User: What is the target, and where does the nanobody sit on it?

Target: MDDNGYLAITDRIKDMFIVGGFNAYPAEIENALLTHPSVAQVAVVGQPDDRLGEVGHAFVVLRTEQTVSEQELIEWSRQCMANYKVPRHVTFVDLLPLNASGKVLKYELRARTLG

Starting nanobody: QVQLVESGGGMVQPGGSLRLSCAASGFTISGYSMSWVRRAPGKGPEWVSTILGIGGRTDYADSVKGRFTISRDNAKNTLYLQMNSLKPEDTALYYCAKEPWDDPDLFDYWGQGTQVTVSS

Folding the sequences together gives this model.
């Protein structure tokens, strides 16, 4: 647990969320999701959840002419990662929001989960 | 009716090995993802490892990769955690936990835990 947020000193929000008391790391979940043959890009953020505190929400760009449903991708994820890491929400997008250096603007994605 | 009973904990010196067992009753473990979770003194729960129900794929916390191996024996309905190269940081109460079939909860059943103490 060396990277659980004590190193987020530079005003950047810690890239970690907590699911039922367990630390979930978006990069780990994103790497797993990128192994799905239909997934071209993905970003994972934590979203508030009444039961677990937070759950994962994956924003997914599909490869050209590929289709997969939210439920299919969630079920696929249950077969390759521990339950607390499995995203409970998936939103398919054409593009991820990026800053000038090409990094995903997760603050914008988190704002979309709050409605 | 579901019951999980851990055993195999104890005191061991750094660099030593232990094998934890979790005997399951009231369900068939091969149908469910099963996890080891530990709680160190003064800390919250820390996920250690999961073996997935179908397919038997395994997943590990970075802190234990290469040192711990999760496995199960479906004929004995028993989950295992082989712990090698133990460090003082591994000292904790180790719980066996069952993931539910239906997913509003992370774990629906827990054992009482077995204590692992790594000290010189």
């Amino acid at each position: 647990m060396d990277d659980n947020g004590y190193l987020a000193i530079t005003d950047r929000i810690k890239d970690m969320f907590i699911v039922g008391g367990f630390n979930a790391y978006p990069a780990e979940i994103e790497n797993a999701l990128l192994t799905h043959p239909s997934v071209a890009q993905v970003a994972v953020v934590g979203q508030p959840d009444d039961r677990l505190g937070e759950v994962g929400h994956a924003f997914v760009v599909l490869r050209t002419e590929q289709t997969v449903s939210e439920q299919e991708l969630i079920e696929w994820s249950r077969q390759c990662m521990a339950n607390y890491k499995v995203p409970r929400h998936v939103t398919f997008v054409d593009l991820l929001p990026l800053n000038a250096s090409g990094k995903v603007l997760k603050y914008e994605l988190r704002a979309r989960t709050l409605g | 009716q579901v019951q999980l009973v851990e055993s195999g904990g104890g005191m061991v010196q750094p660099g030593g090995s232990l094998r934890l067992s979790c005997a399951a009753s009231g369900f068939t473990i091969s149908g469910y993802s099963m996890s080891w979770v530990r709680r160190a003194p003064g800390k919250g729960p820390e996920w250690v490892s999961t073996i997935l129900g179908i397919g038997g794929r395994t997943d590990y916390a970075d802190s234990v990769k290469g040192r711990f191996t999760i496995s199960r024996d479906n004929a004995k309905n028993t989950l295992y955690l082989q712990m090698n190269s133990l460090k003082p940081e591994d000292t904790a109460l180790y719980y066996c936990a069952k993931e539910p079939w239906d997913d509003p909860d992370l774990f629906d059943y827990w054992g009482q835990g077995t204590q692992v103490t790594v000290s010189s």

Expert: The target is an unannotated protein from Actinomycetota, possibly a single domain of it. The site spans helices, strands and loops, chiefly target V19 to F22, R51, L52 and much of I74 to R88. Numbering runs sequentially along each chain, without an antibody scheme. All structures and binding outcomes here are computed, not measured.

User: With the start as the baseline, what does L106N do?

Expert: Binder L106, in CDR3, rests against target V19, F22, L52, N83 and Y84, and its backbone hydrogen-bonds to N83. Predicted binding is sharply reduced. No reliable pose emerges, but a polar amide probably suits this greasy patch poorly.

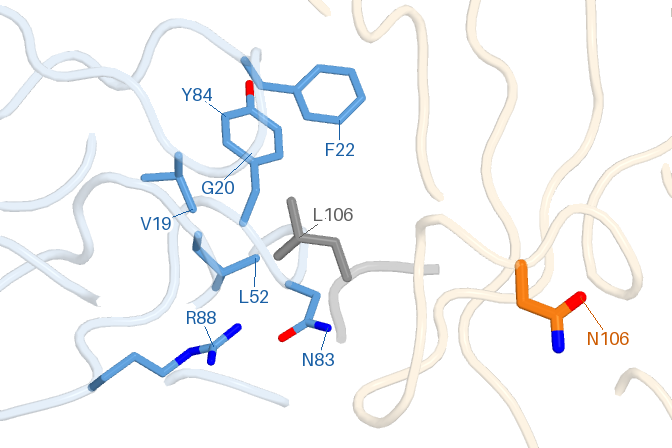
L106N laid onto the earlier pose, with the old side chain gray, the new one orange, and target residues including V19, F22 and Y84 blue. Each close-up shows one of several predicted models, with close polar atoms joined by dashes; the text counts only contacts that most of the models share.

User: What about R57H?

Expert: Binder R57, in CDR2, lies against target C80. Predicted binding is essentially unchanged, so the baseline stays. Histidine also reaches C80, suggesting that this contact does not require arginine.

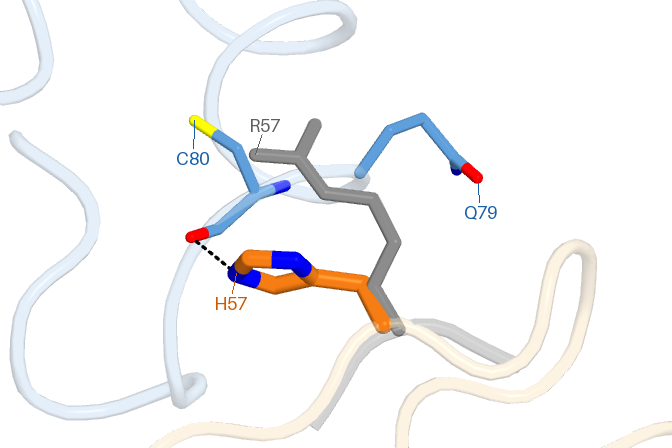
R57H beside target Q79 and C80.

User: And L106F?

Expert: This replaces the leucine touching target V19, F22 and Y84 with an aromatic ring. The candidate badly underperforms in silico. Its placement is uncertain, though the ring may be too bulky for the space.

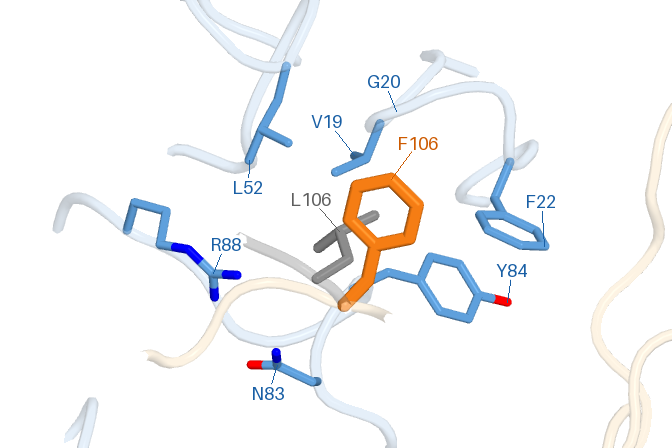
L106F with target V19, F22 and Y84.

User: How does T50Q fare?

Expert: Binder T50, in CDR2, contacts target A82. The change is predicted to destabilize the complex. There is no dependable pose to explain why; the longer glutamine might crowd the interface.

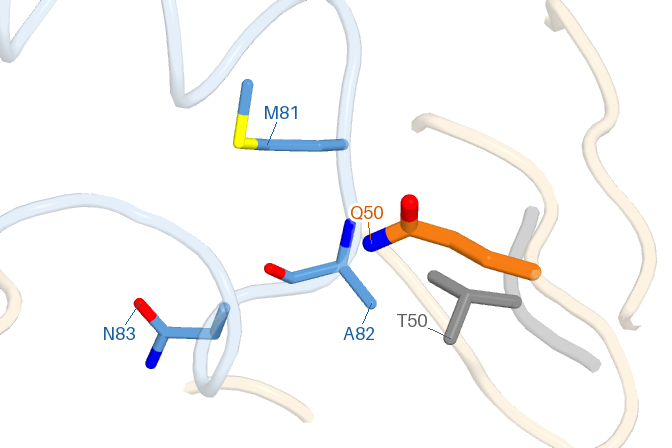
T50Q near target M81, A82 and N83.

User: What happens with D103G?

Expert: Binder D103, in CDR3, only grazes target R78. Predicted affinity increases, and this candidate becomes the baseline. Glycine merely brushes target R88, so contacts do not explain the gain. Extra backbone freedom may help the loop settle.

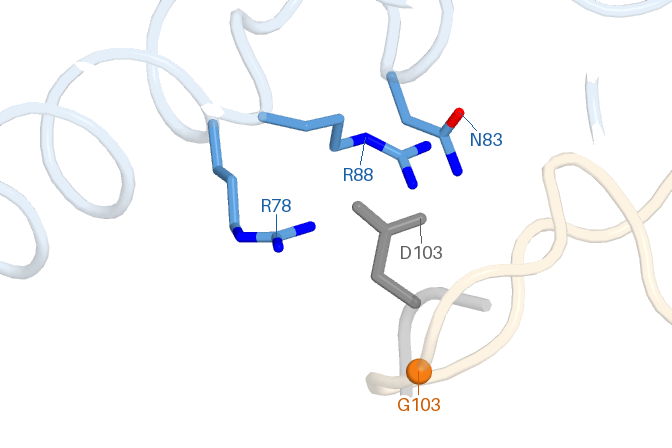
D103G with target R78, N83 and R88.

User: What does L106I do?

Expert: The binder's leucine sits among target V19, F22, L52, N83 and Y84. With isoleucine, predicted binding holds level, and leucine stays. Isoleucine keeps the backbone hydrogen bond and all the packing except against N83, so a similarly sized aliphatic group seems sufficient.

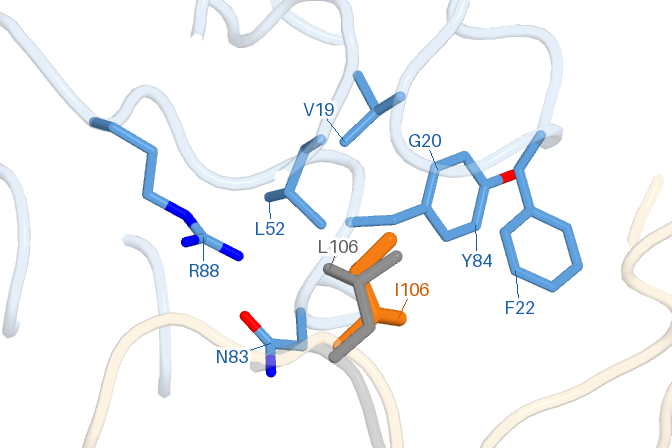
L106I among target V19, F22, L52 and Y84.

User: And P104Q?

Expert: Binder P104, in CDR3, leans on target R51 and hydrogen-bonds to R88 through its backbone. Predicted affinity is about the same, and proline remains. Glutamine keeps the bond but loses the R51 packing, which apparently matters little.

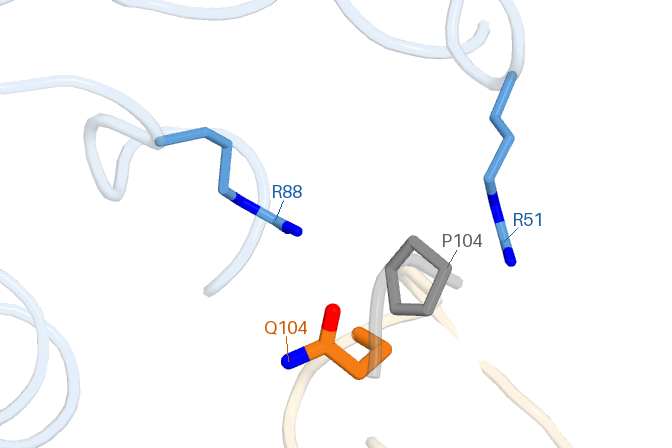
P104Q near target R51 and R88.

User: How about D59G?

Expert: Binder D59, in CDR2, forms a salt bridge with target K85 and a hydrogen bond to the A82 backbone, while lying near the similarly charged E28. Predicted binding is reduced. Glycine makes no lasting contact, a loss that probably outweighs both the relief of repulsion and a new bond from binder R57 to the target Q79 backbone.

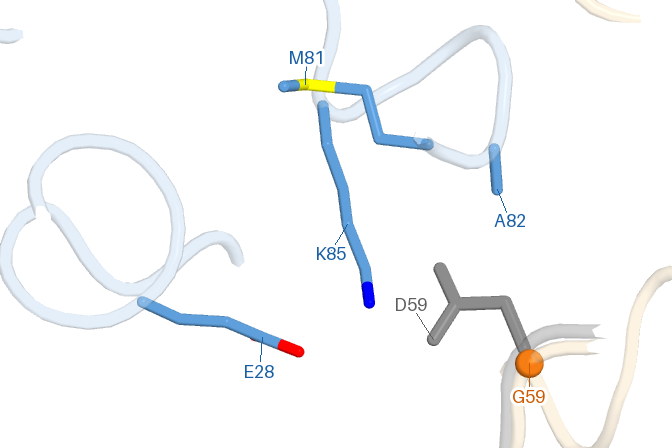
D59G with target E28, A82 and K85.

User: What comes of L52F?

Expert: The binder's L52, in CDR2, touches target Q79 and C80. Phenylalanine is predicted to stabilize the complex and joins D103G in the baseline. The ring also reaches target M81, plausibly covering more surface, although contacts shift elsewhere too.

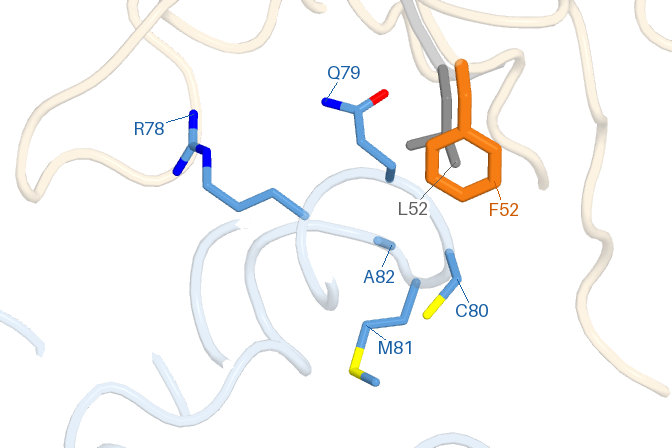
Binder L52F beside target Q79, C80 and M81.

User: What does L106N do on this baseline?

Expert: The leucine still contacts target V19, F22, L52 and Y84. Predicted affinity decreases. Asparagine keeps the Y84 contact and the backbone bond to N83, and adds hydrogen bonds to target R88 and the V19 backbone. These apparently cannot repay the lost hydrophobic packing.

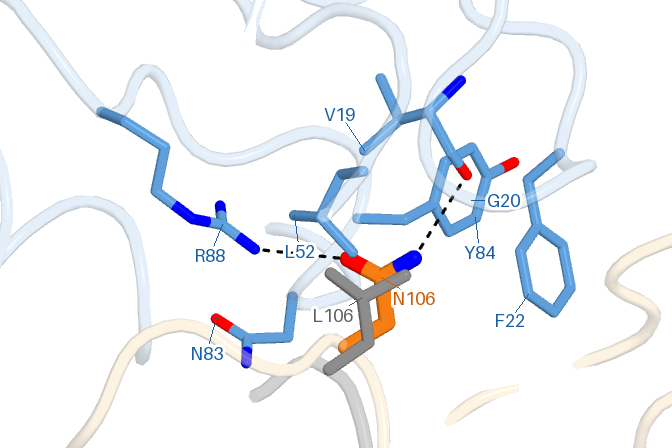
L106N with target V19, N83, Y84 and R88.

User: And D59I?

Expert: In this baseline, binder D59 only skims target C80 and K85. Predicted binding is roughly unchanged, so aspartate stays. Isoleucine settles against target M81 and A82, suggesting that nonpolar contact, which glycine cannot offer, can stand in for the charge.

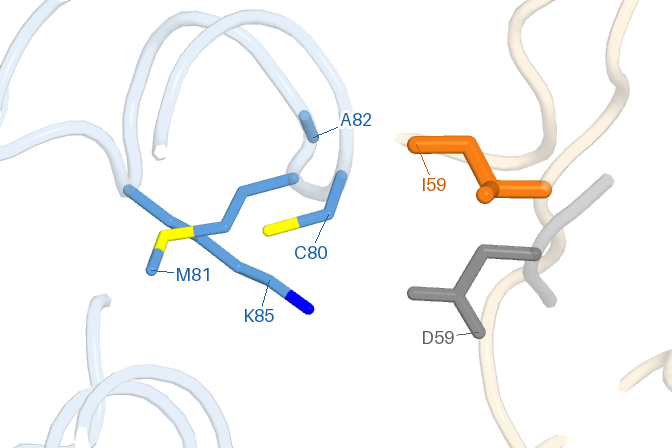
D59I near target M81, A82 and K85.

User: How does P100D compare?

Expert: Binder P100, in CDR3, hydrogen-bonds through its backbone to target R78. The candidate outperforms the baseline in silico, and the change is carried forward. Aspartate itself scarcely meets target N83, but neighboring binder W101 now packs against target I74, R78 and N83. Removing proline's constraint may let the tryptophan seat better.

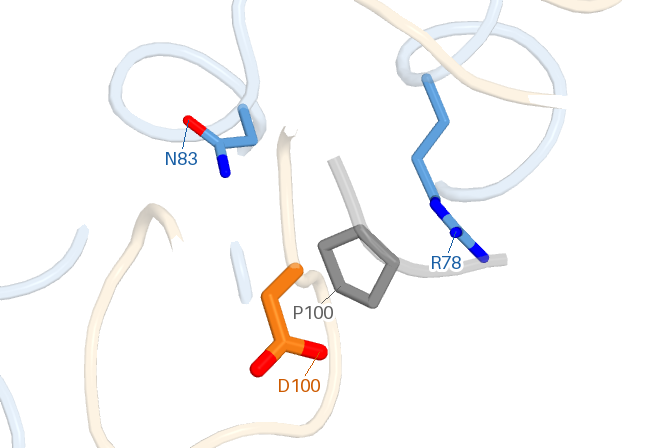
P100D with target R78 and N83.

User: What about the reversal, F52L?

Expert: Binder F52 now covers target Q79 through A82. Predicted affinity hardly moves, and phenylalanine is retained. Leucine reaches Q79 through M81, while binder T50 and D59 pick up A82. The ring's earlier advantage may therefore depend on the surrounding sequence.

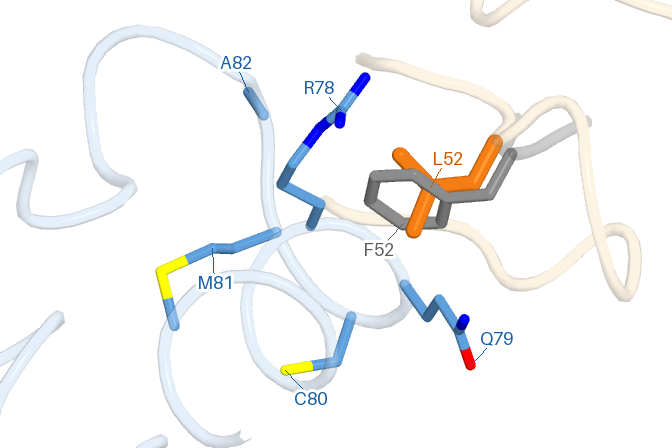
Binder F52L beside target Q79, C80, M81 and A82.

User: What does E99S do?

Expert: Binder E99, in CDR3, presses against target N83 and hydrogen-bonds to its backbone. The change is predicted to destabilize the complex severely. Serine makes only faint contact with N83, and binder W101 loses its hold on target I74 and R88. Serine is probably too short to anchor the loop.

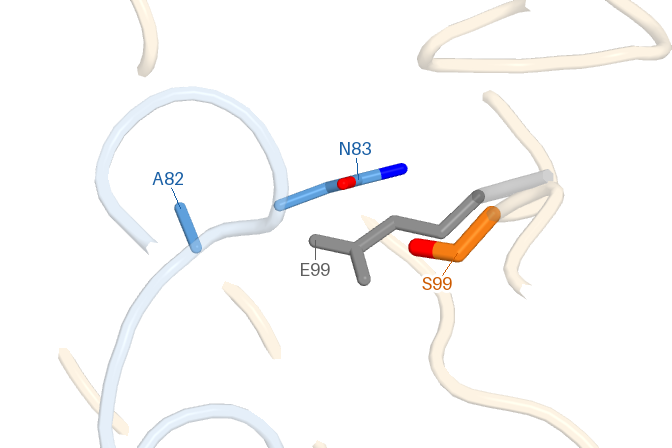
E99S near target A82 and N83.

User: And G53T?

Expert: Binder G53, in CDR2, has no consistent target contact. Predicted binding stays much the same, and the baseline stands. Threonine makes no steady contact either, which likely explains the tolerance.

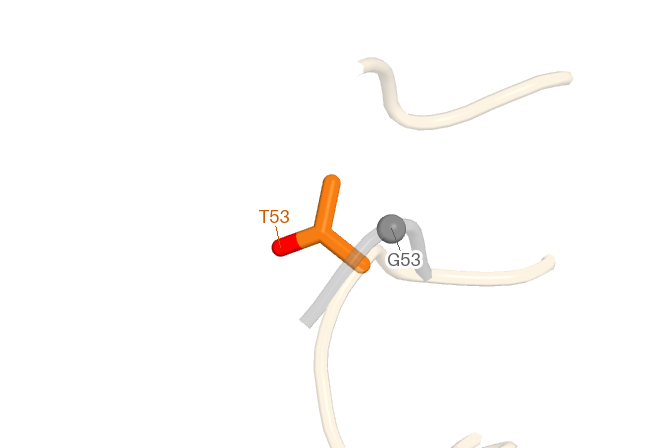
G53T, with no target residue close enough to draw.

User: How does F107Y fare?

Expert: Binder F107, in CDR3, rests on target F22. The candidate underperforms in silico. Tyrosine keeps that contact, but binder W101 loses target N83 and binder L106 loses target G20. The added hydroxyl may disturb the loop's fit.

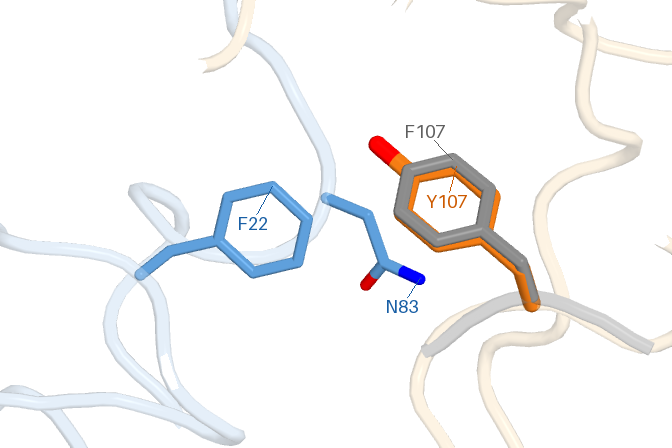
F107Y with target F22 and N83.

User: What happens with P104D?

Expert: Binder P104 now lightly brushes target R51 and L52. Predicted binding is reduced. Aspartate gains a salt bridge with R51, yet backbone hydrogen bonds from binder W101 to target R88 and binder G103 to target R51 disappear. Since glutamine is tolerated on an earlier baseline, the cost may come from aspartate rearranging the loop more than from losing proline.

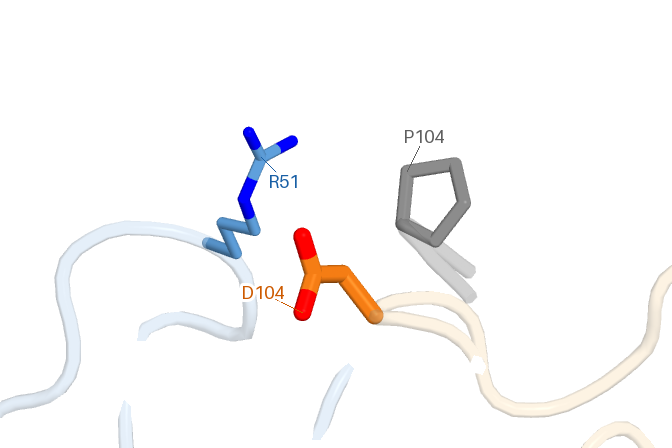
P104D beside target R51.

User: Which design is best overall?

Expert: The one carrying L52F/P100D/D103G, which far outperforms the start in silico and has a confidently modelled interface.

Its sequence is: QVQLVESGGGMVQPGGSLRLSCAASGFTISGYSMSWVRRAPGKGPEWVSTIFGIGGRTDYADSVKGRFTISRDNAKNTLYLQMNSLKPEDTALYYCAKEDWDGPDLFDYWGQGTQVTVSS

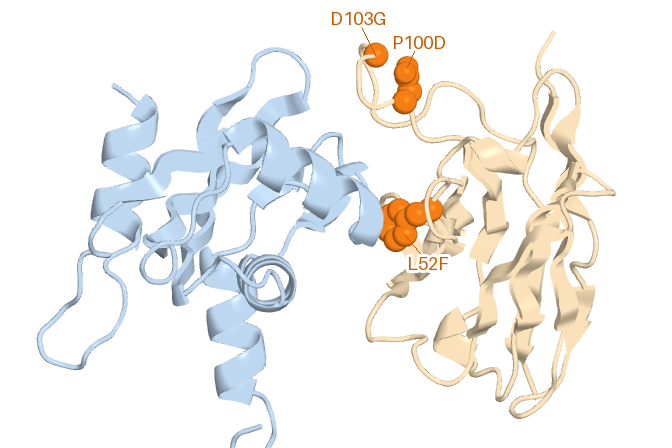
The whole final complex, with the target pale blue, the binder pale orange and the side chains that differ from the start as orange spheres.

User: What does this target want from a binder?

Expert: The predictions favor a hydrophobic cluster around target F22, built from binder framework V37, P45 and W47 with CDR3 L106 and F107. Position 106 does best with leucine or isoleucine, and 107 with phenylalanine over tyrosine. Target N83 is the polar anchor, hydrogen-bonded by the binder's long E99 side chain and L106 backbone.

They also favor binder D100 and G103, probably for loop shape, with W101 lying across target I74, R78, N83, V86 and R88. In CDR2, position 52 suits phenylalanine or, in the final context, leucine against target Q79 to M81, while 59 accepts aspartate or isoleucine.

The changes to avoid, by these predictions, are asparagine or phenylalanine at binder 106, shortening 99 to serine or 59 to glycine, glutamine at 50 and aspartate at 104. A new hydrogen bond or salt bridge seems a poor trade when it costs existing packing or backbone bonds.